# Tuning an antibody against a colicin-like immunity protein

A lone cysteine, set among hydrophobic side chains on a helix, marks this binding site, with many charged residues around it. The target is a bacterial self-protective colicin-like immunity protein from Planctomycetia, possibly a single domain of it.

Target sequence: MSQRLLKFAEDFLQRKTPVEDFVDAYADAWRTERDNNEILEDDPITSEKLSTFFCLVDLYKPDEDREDYEVDEAELRLRMQRVFDGELDEPNNR

Starting antibody Fv: VH: EVKLEESGGGLVQPGGSMKLSCAASGFYFRFFAMDWVRQSPEKGLEWVAEIRAYFANYAIHYAESVKGRFTVSRDDSKSSVYLQMNSLRAEDTGIYYCSGGLLDYWGQGTLVTVSA VL: QVVLTQSPGIMSASPGEKVTITCSASSSVSKIYWFQQKPGTSPKLWIYSTSKLASGVPARFRGSGSGTSYSLTISRMEAEDAATYYCQQRPSPPGTFGGGTKLEIK

Predicted complex (target, then binder):
């Protein structure tokens, strides 16, 4: 179980880490844990959260010319908080 | 452990149609954007199409050279991505790769030959 | 649409030589990715986010650049480095590739 990545994400959500210090560092740490076979060794719920965070930080684009599916800091934090709280970033169930 | 396996390539006449498939395993497929990239001696690597994951509303993008002729789709329940190719031209000839995980993962490719 | 121009198209280097391959963008891009490809194989991610080495890539490789000018550098050429290298701009679609640089061993 990767408590290191989960704690890093939690610290970001608590605003202990600026977005510009977080997104690239999280992606790098996630790739490192993947390459060491650590991500899939976590329980399924934790592994899914950490992979979802990786995909969300990839969508971060602070500039005004972002595509509709790309996110600014406010949207990144909102979606990551919902995932952290156990609301995985799933399609609507309508 | 990660596997991407393309299939469906072959010989086709100009103006014809072909559908490529890519089966994925070893990762959380439903979270990742999937891409088609082709390669020819004349053009090298050429990005063709991307379909994003569900949380990006399955956003789709095409290279200008294929827009209106190719359709990318995905089926998350089968961990598969597809490329429907219509109105094929000689310049569409090449090896077609399925790629995922922010282009960290590549399949072995499937050859598409468009020739009279 | 961003156009990536790689230079040179083909080059040779002796073992131990420093190698620099360039990738120029028609307009500013935020990040460049590099791929290595050997004949008969699929491309491999080599350098991501401009300067970060993919898993298993030797420390003699470096990526650098910003704006419209990017490079891949090998501090000391080795025979196993002979391959074609492609740059790619990301994250914005289209994920345009450069035309490639074929690096040969002398």

All structures and binding outcomes here are computed estimates, not measurements. HC and LC mark the antibody's heavy and light chains, each numbered sequentially, and residues without either label belong to the target. Each step mutates the running best and is compared with it.

## Step 1: HC Y28F

Problem: What does Y28F do in HC CDR-H1?

Solution: Predicted binding is about the same. HC Tyr28 hydrogen-bonds to Ser47 and packs against it, while phenylalanine lies along helical Ser47, Glu48 and Ser51. Broader packing may offset the lost hydroxyl. The starting design remains the running best.

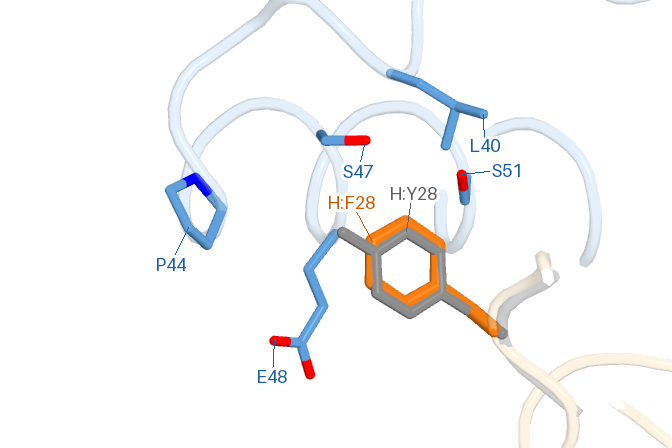
HC Y28F near Ser47, Glu48 and Ser51, with the old side chain gray, the new one orange and target residues blue. Only one of the repeated predictions is pictured each time, with dashes for its possible hydrogen bonds; some don't hold up in repeat predictions, and the text doesn't count them.

## Step 2: HC Y28P

Problem: How does Y28P fare at the same position?

Solution: It is predicted to impair binding and is dropped. No reliable pose emerges to compare with the tyrosine's hold on Ser47. Proline restricts the backbone and may distort the loop.

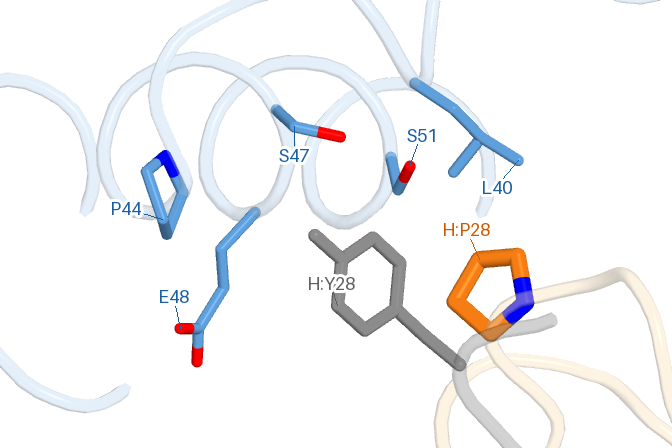
HC Y28P beside Pro44, Ser47 and Glu48.

## Step 3: HC R30N

Problem: What follows from R30N in HC CDR-H1?

Solution: Predicted binding hardly moves. The salt bridge from HC Arg30 to Glu48 gives way to asparagine packing against Pro91, suggesting that this charge pair is replaceable. The mutation is not kept.

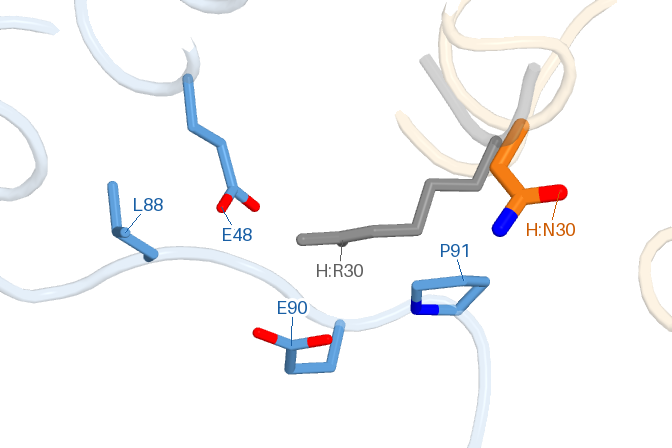
HC R30N with Glu48 and Pro91.

## Step 4: HC Y54H

Problem: How does Y54H affect HC CDR-H2?

Solution: No real change in binding is predicted. HC Tyr54 hydrogen-bonds to the Asp89 backbone and rests against Pro91, in the target's C-terminal loop. Histidine bonds to Glu90 instead, apparently an even trade, and the running best stands.

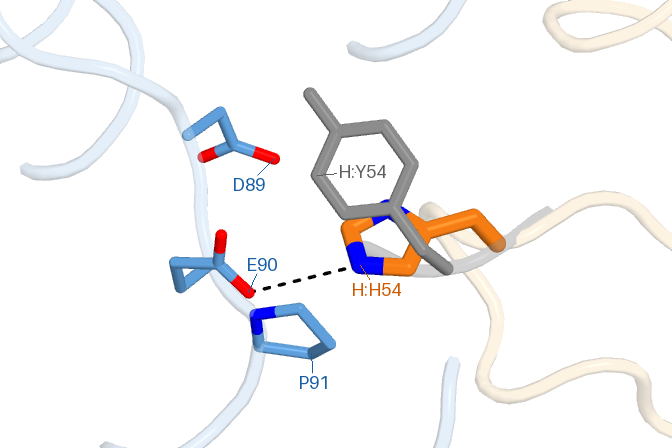
HC Y54H facing Asp89, Glu90 and Pro91.

## Step 5: HC D104Y, LC K52R and LC S55Y

Problem: What happens with D104Y in HC CDR-H3 plus K52R and S55Y in LC CDR-L2?

Solution: The set is predicted to impair binding severely and is discarded. Beforehand, HC Asp104 forms salt bridges with Arg31 and Arg34, LC Lys52 pairs with Asp28, and LC Ser55 touches Asp35. The mutant cannot be placed with confidence. Removing the acid that faces the arginines is a plausible cause, but no mutation is tested alone.

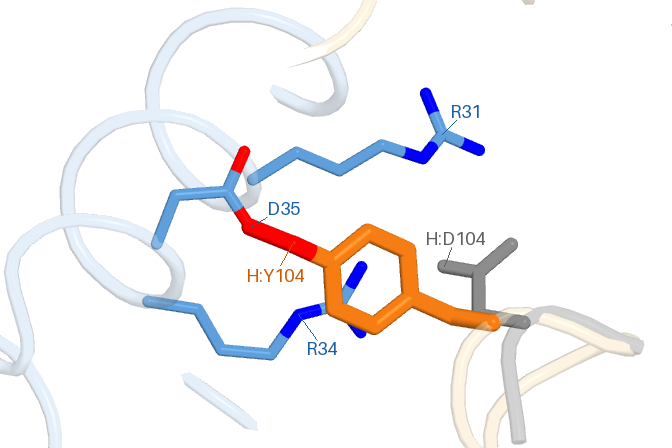
HC D104Y near Arg31, Arg34 and Asp35.

## Step 6: HC Y28N, HC F55K and LC S55K

Problem: What is the joint effect of HC Y28N, HC F55K in CDR-H2 and LC S55K?

Solution: Binding is predicted to stay level, and none is kept. HC Asn28 loses the Ser47 contact. HC Phe55 covers hydrophobic Cys55, Leu56 and Leu59, whereas lysine turns to Thr52 and a salt bridge with Asp89, keeping the backbone hydrogen bond to Arg79. LC Lys55 adds a bond to the Asp35 backbone. Polar gains may balance lost packing.

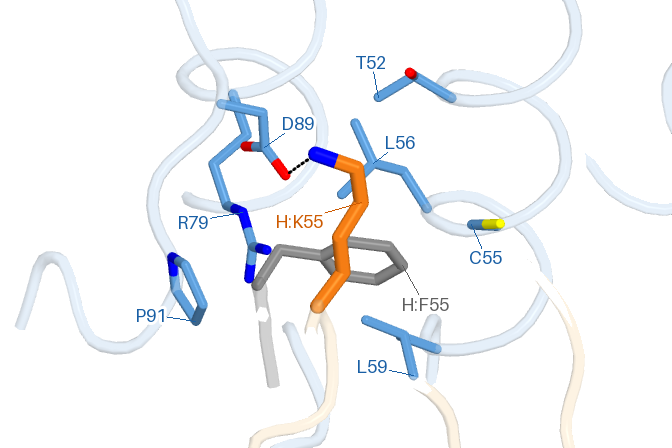
HC F55K among Thr52, Cys55, Leu56, Leu59 and Asp89.

## Step 7: HC Y54A

Problem: What does HC Y54A do opposite the C-terminal loop?

Solution: It is predicted to improve binding and becomes the running best. Alanine gives up the Asp89 backbone bond but still touches Pro91. Elsewhere, HC Tyr28 gains contacts with the Pro44 backbone and Glu48, and HC Phe31 reaches Thr52. Removing the ring may let CDR-H1 settle against the helix.

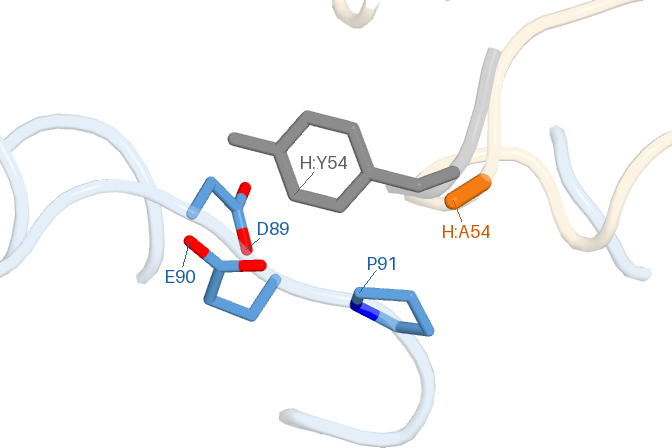
HC Y54A opposite Asp89, Glu90 and Pro91.

## Step 8: HC F55M and HC N57R

Problem: How do F55M and N57R work together in HC CDR-H2?

Solution: The pair leaves predicted binding essentially unchanged and is set aside. Methionine keeps the phenylalanine's contacts except Leu59. HC Asn57 only grazes Tyr69, while arginine forms a salt bridge with Asp68, packs against Pro91 and bonds to the Asn92 backbone. Nearness to the like-charged Arg94 and lost CDR-H1 contacts may cancel these gains.

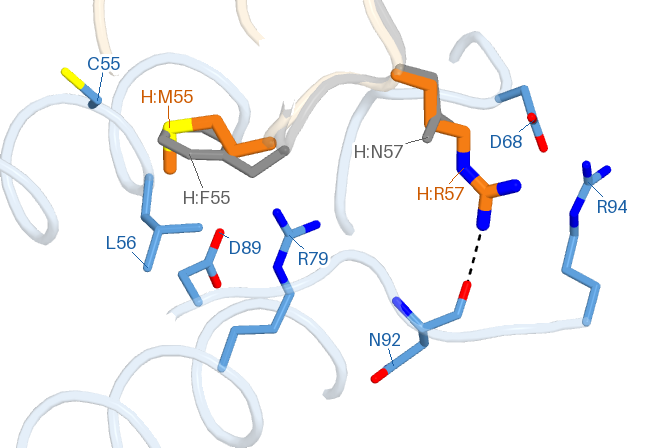
HC F55M and N57R with Cys55, Leu56, Asp68, Asn92 and Arg94.

## Step 9: HC Y28F and HC F55Y

Problem: What comes of combining Y28F and F55Y in the HC?

Solution: Together they are predicted to impair binding, so neither is kept. HC Phe28 touches Leu40 and Ser47 but loses Pro44, Glu48 and Ser51. HC Tyr55 holds Cys55 and Leu59 but leaves Leu56 and Asp89. Since Y28F was neutral earlier, the added hydroxyl is the likelier cause, though the background now differs.

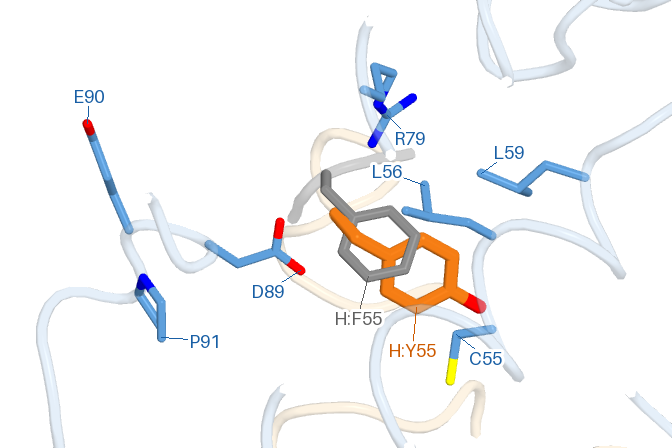
HC F55Y beside Cys55, Leu56, Leu59 and Asp89.

## Step 10: HC R52K

Problem: What is the effect of R52K in HC CDR-H2?

Solution: This swap is predicted to impair binding greatly and is rejected. HC Arg52 forms a salt bridge with Asp58 and lies against Leu59 and Tyr69, while lysine yields no dependable pose. Charge is preserved, so arginine's reach and flat guanidinium group probably matter.

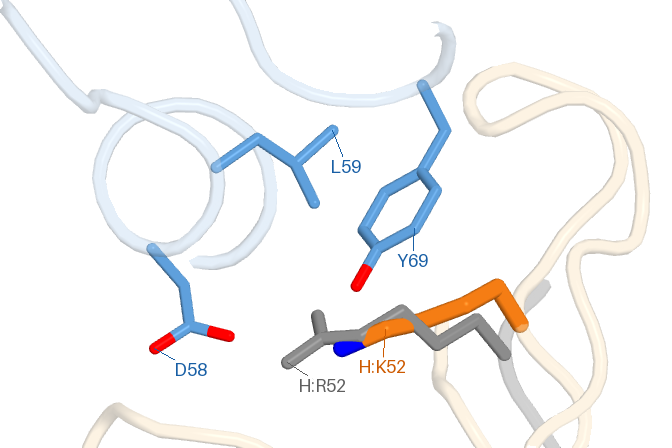
HC R52K with Asp58, Leu59 and Tyr69.

## Step 11: HC F31L and HC N57R

Problem: How does HC N57R fare alongside F31L in HC CDR-H1?

Solution: The combination is predicted to improve binding, and both mutations enter the running best. HC Phe31 touches Glu48, Thr52 and Cys55, while the smaller leucine sits against Ser51 and Thr52. HC Arg57 replaces a glancing Tyr69 contact with an Asp68 salt bridge and Pro91 packing. Either mutation could be responsible.

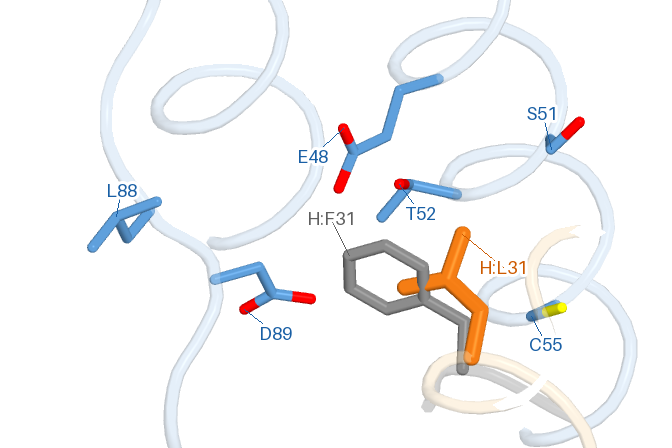
HC F31L near Glu48, Ser51, Thr52 and Cys55.

## Step 12: HC F55M

Problem: What does HC F55M do on this background?

Solution: Here it is predicted to improve binding and is carried forward. Methionine gives up Asp89 but retains Cys55, Leu56, Leu59 and the backbone bond to Arg79. HC Arg57 trades Asp68 for the Asn92 backbone. A flexible nonpolar chain may fit this patch better than a ring, although step 8 suggests that this depends on HC Leu31.

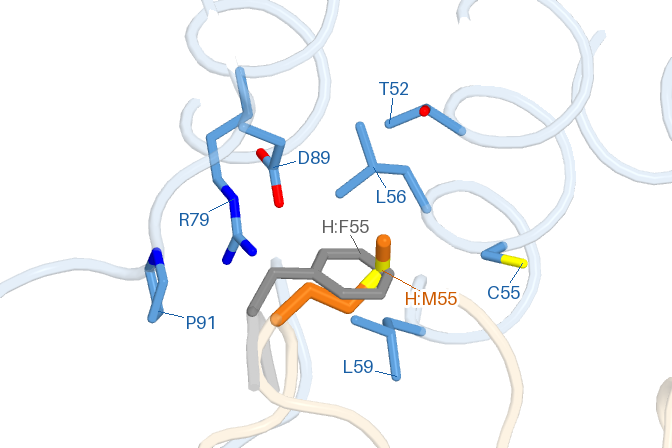
HC F55M against Cys55, Leu56, Leu59 and Arg79.

## Step 13: LC Y33W

Problem: What does Y33W change in LC CDR-L1?

Solution: Predicted binding is much as before. LC Tyr33 merely brushes Arg31, and tryptophan finds no lasting contact, so this position seems peripheral. LC Tyr48 also loses a hydrogen bond to Thr32. The tyrosine stays.

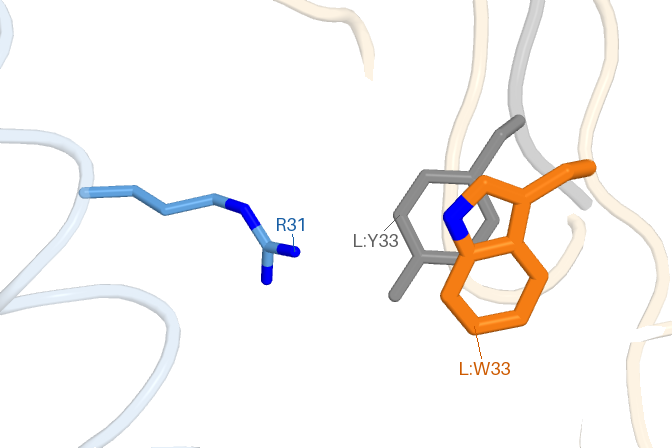
LC Y33W near Arg31.

## Step 14: HC D104E and HC Y105K

Problem: How do D104E and Y105K play out in HC CDR-H3?

Solution: They make little difference to predicted binding and are not adopted. Glutamate preserves the aspartate's salt bridges to Arg31 and Arg34. Lysine, like HC Tyr105, lies against Arg34, but its new salt bridge to Asp35 may be offset by repulsion from that arginine.

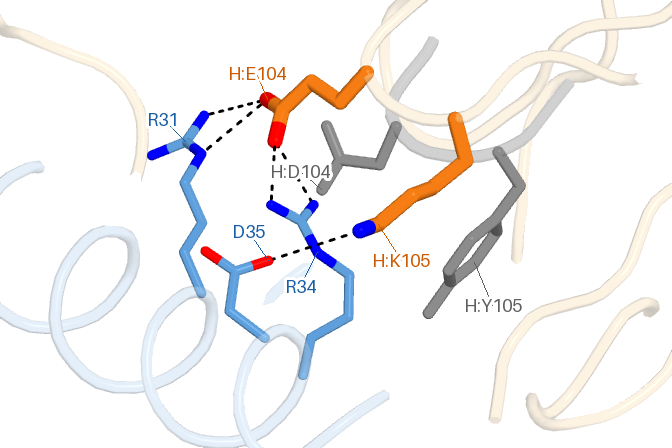
HC D104E and Y105K with Arg31, Arg34 and Asp35.

## Step 15: HC Y28F, HC A33P and HC A54R

Problem: What results from Y28F and A33P in HC CDR-H1 with A54R in HC CDR-H2?

Solution: The trio is predicted to improve binding and becomes the running best. HC Phe28 loses the Ser47 hydrogen bond but keeps the helix packing. HC position 33 makes no steady contact as alanine or proline. HC Arg54 replaces a faint Pro91 contact with a Glu90 salt bridge. That suits the acidic loop and may explain the gain, but no mutation is isolated here.

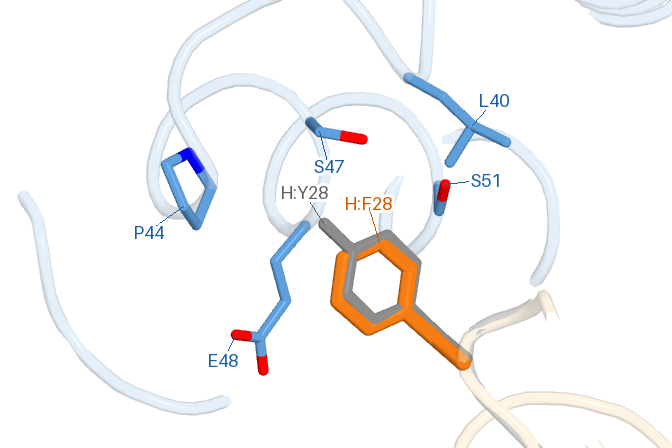
HC Y28F along Ser47, Glu48 and Ser51.

## What this target wants

The best design overall comes from step 15 and is predicted to bind far better than the start, with a confidently modelled interface. It carries HC Y28F, F31L, A33P, Y54R, F55M and N57R, with the LC unchanged.

Final design: VH: EVKLEESGGGLVQPGGSMKLSCAASGFFFRLFPMDWVRQSPEKGLEWVAEIRARMARYAIHYAESVKGRFTVSRDDSKSSVYLQMNSLRAEDTGIYYCSGGLLDYWGQGTLVTVSA VL: QVVLTQSPGIMSASPGEKVTITCSASSSVSKIYWFQQKPGTSPKLWIYSTSKLASGVPARFRGSGSGTSYSLTISRMEAEDAATYYCQQRPSPPGTFGGGTKLEIK

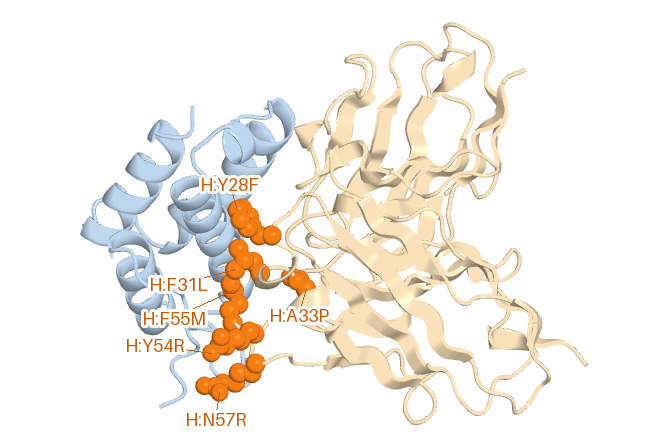
The final complex, with the target pale blue, the binder pale orange and side chains that differ from the start as orange spheres.

The predictions favor nonpolar cover around Cys55, with methionine at HC 55 against Cys55, Leu56 and Leu59, and leucine at HC 31 by Ser51. HC Phe32 and HC Leu102 pack against Phe54, though neither is varied. Either tyrosine or phenylalanine serves at HC 28.

They also favor matched charges: arginine specifically at HC 52 for Asp58, and an acid at HC 104 for Arg31 and Arg34. At HC 54, alanine is preferred to tyrosine, and arginine facing Glu90 belongs to the best combination. HC Arg57 is supported only in combination too.

The predictions argue against lysine at HC 52 and proline at HC 28. Tyrosine at HC 55 or HC 104 is also suspect, although each appears only alongside other mutations.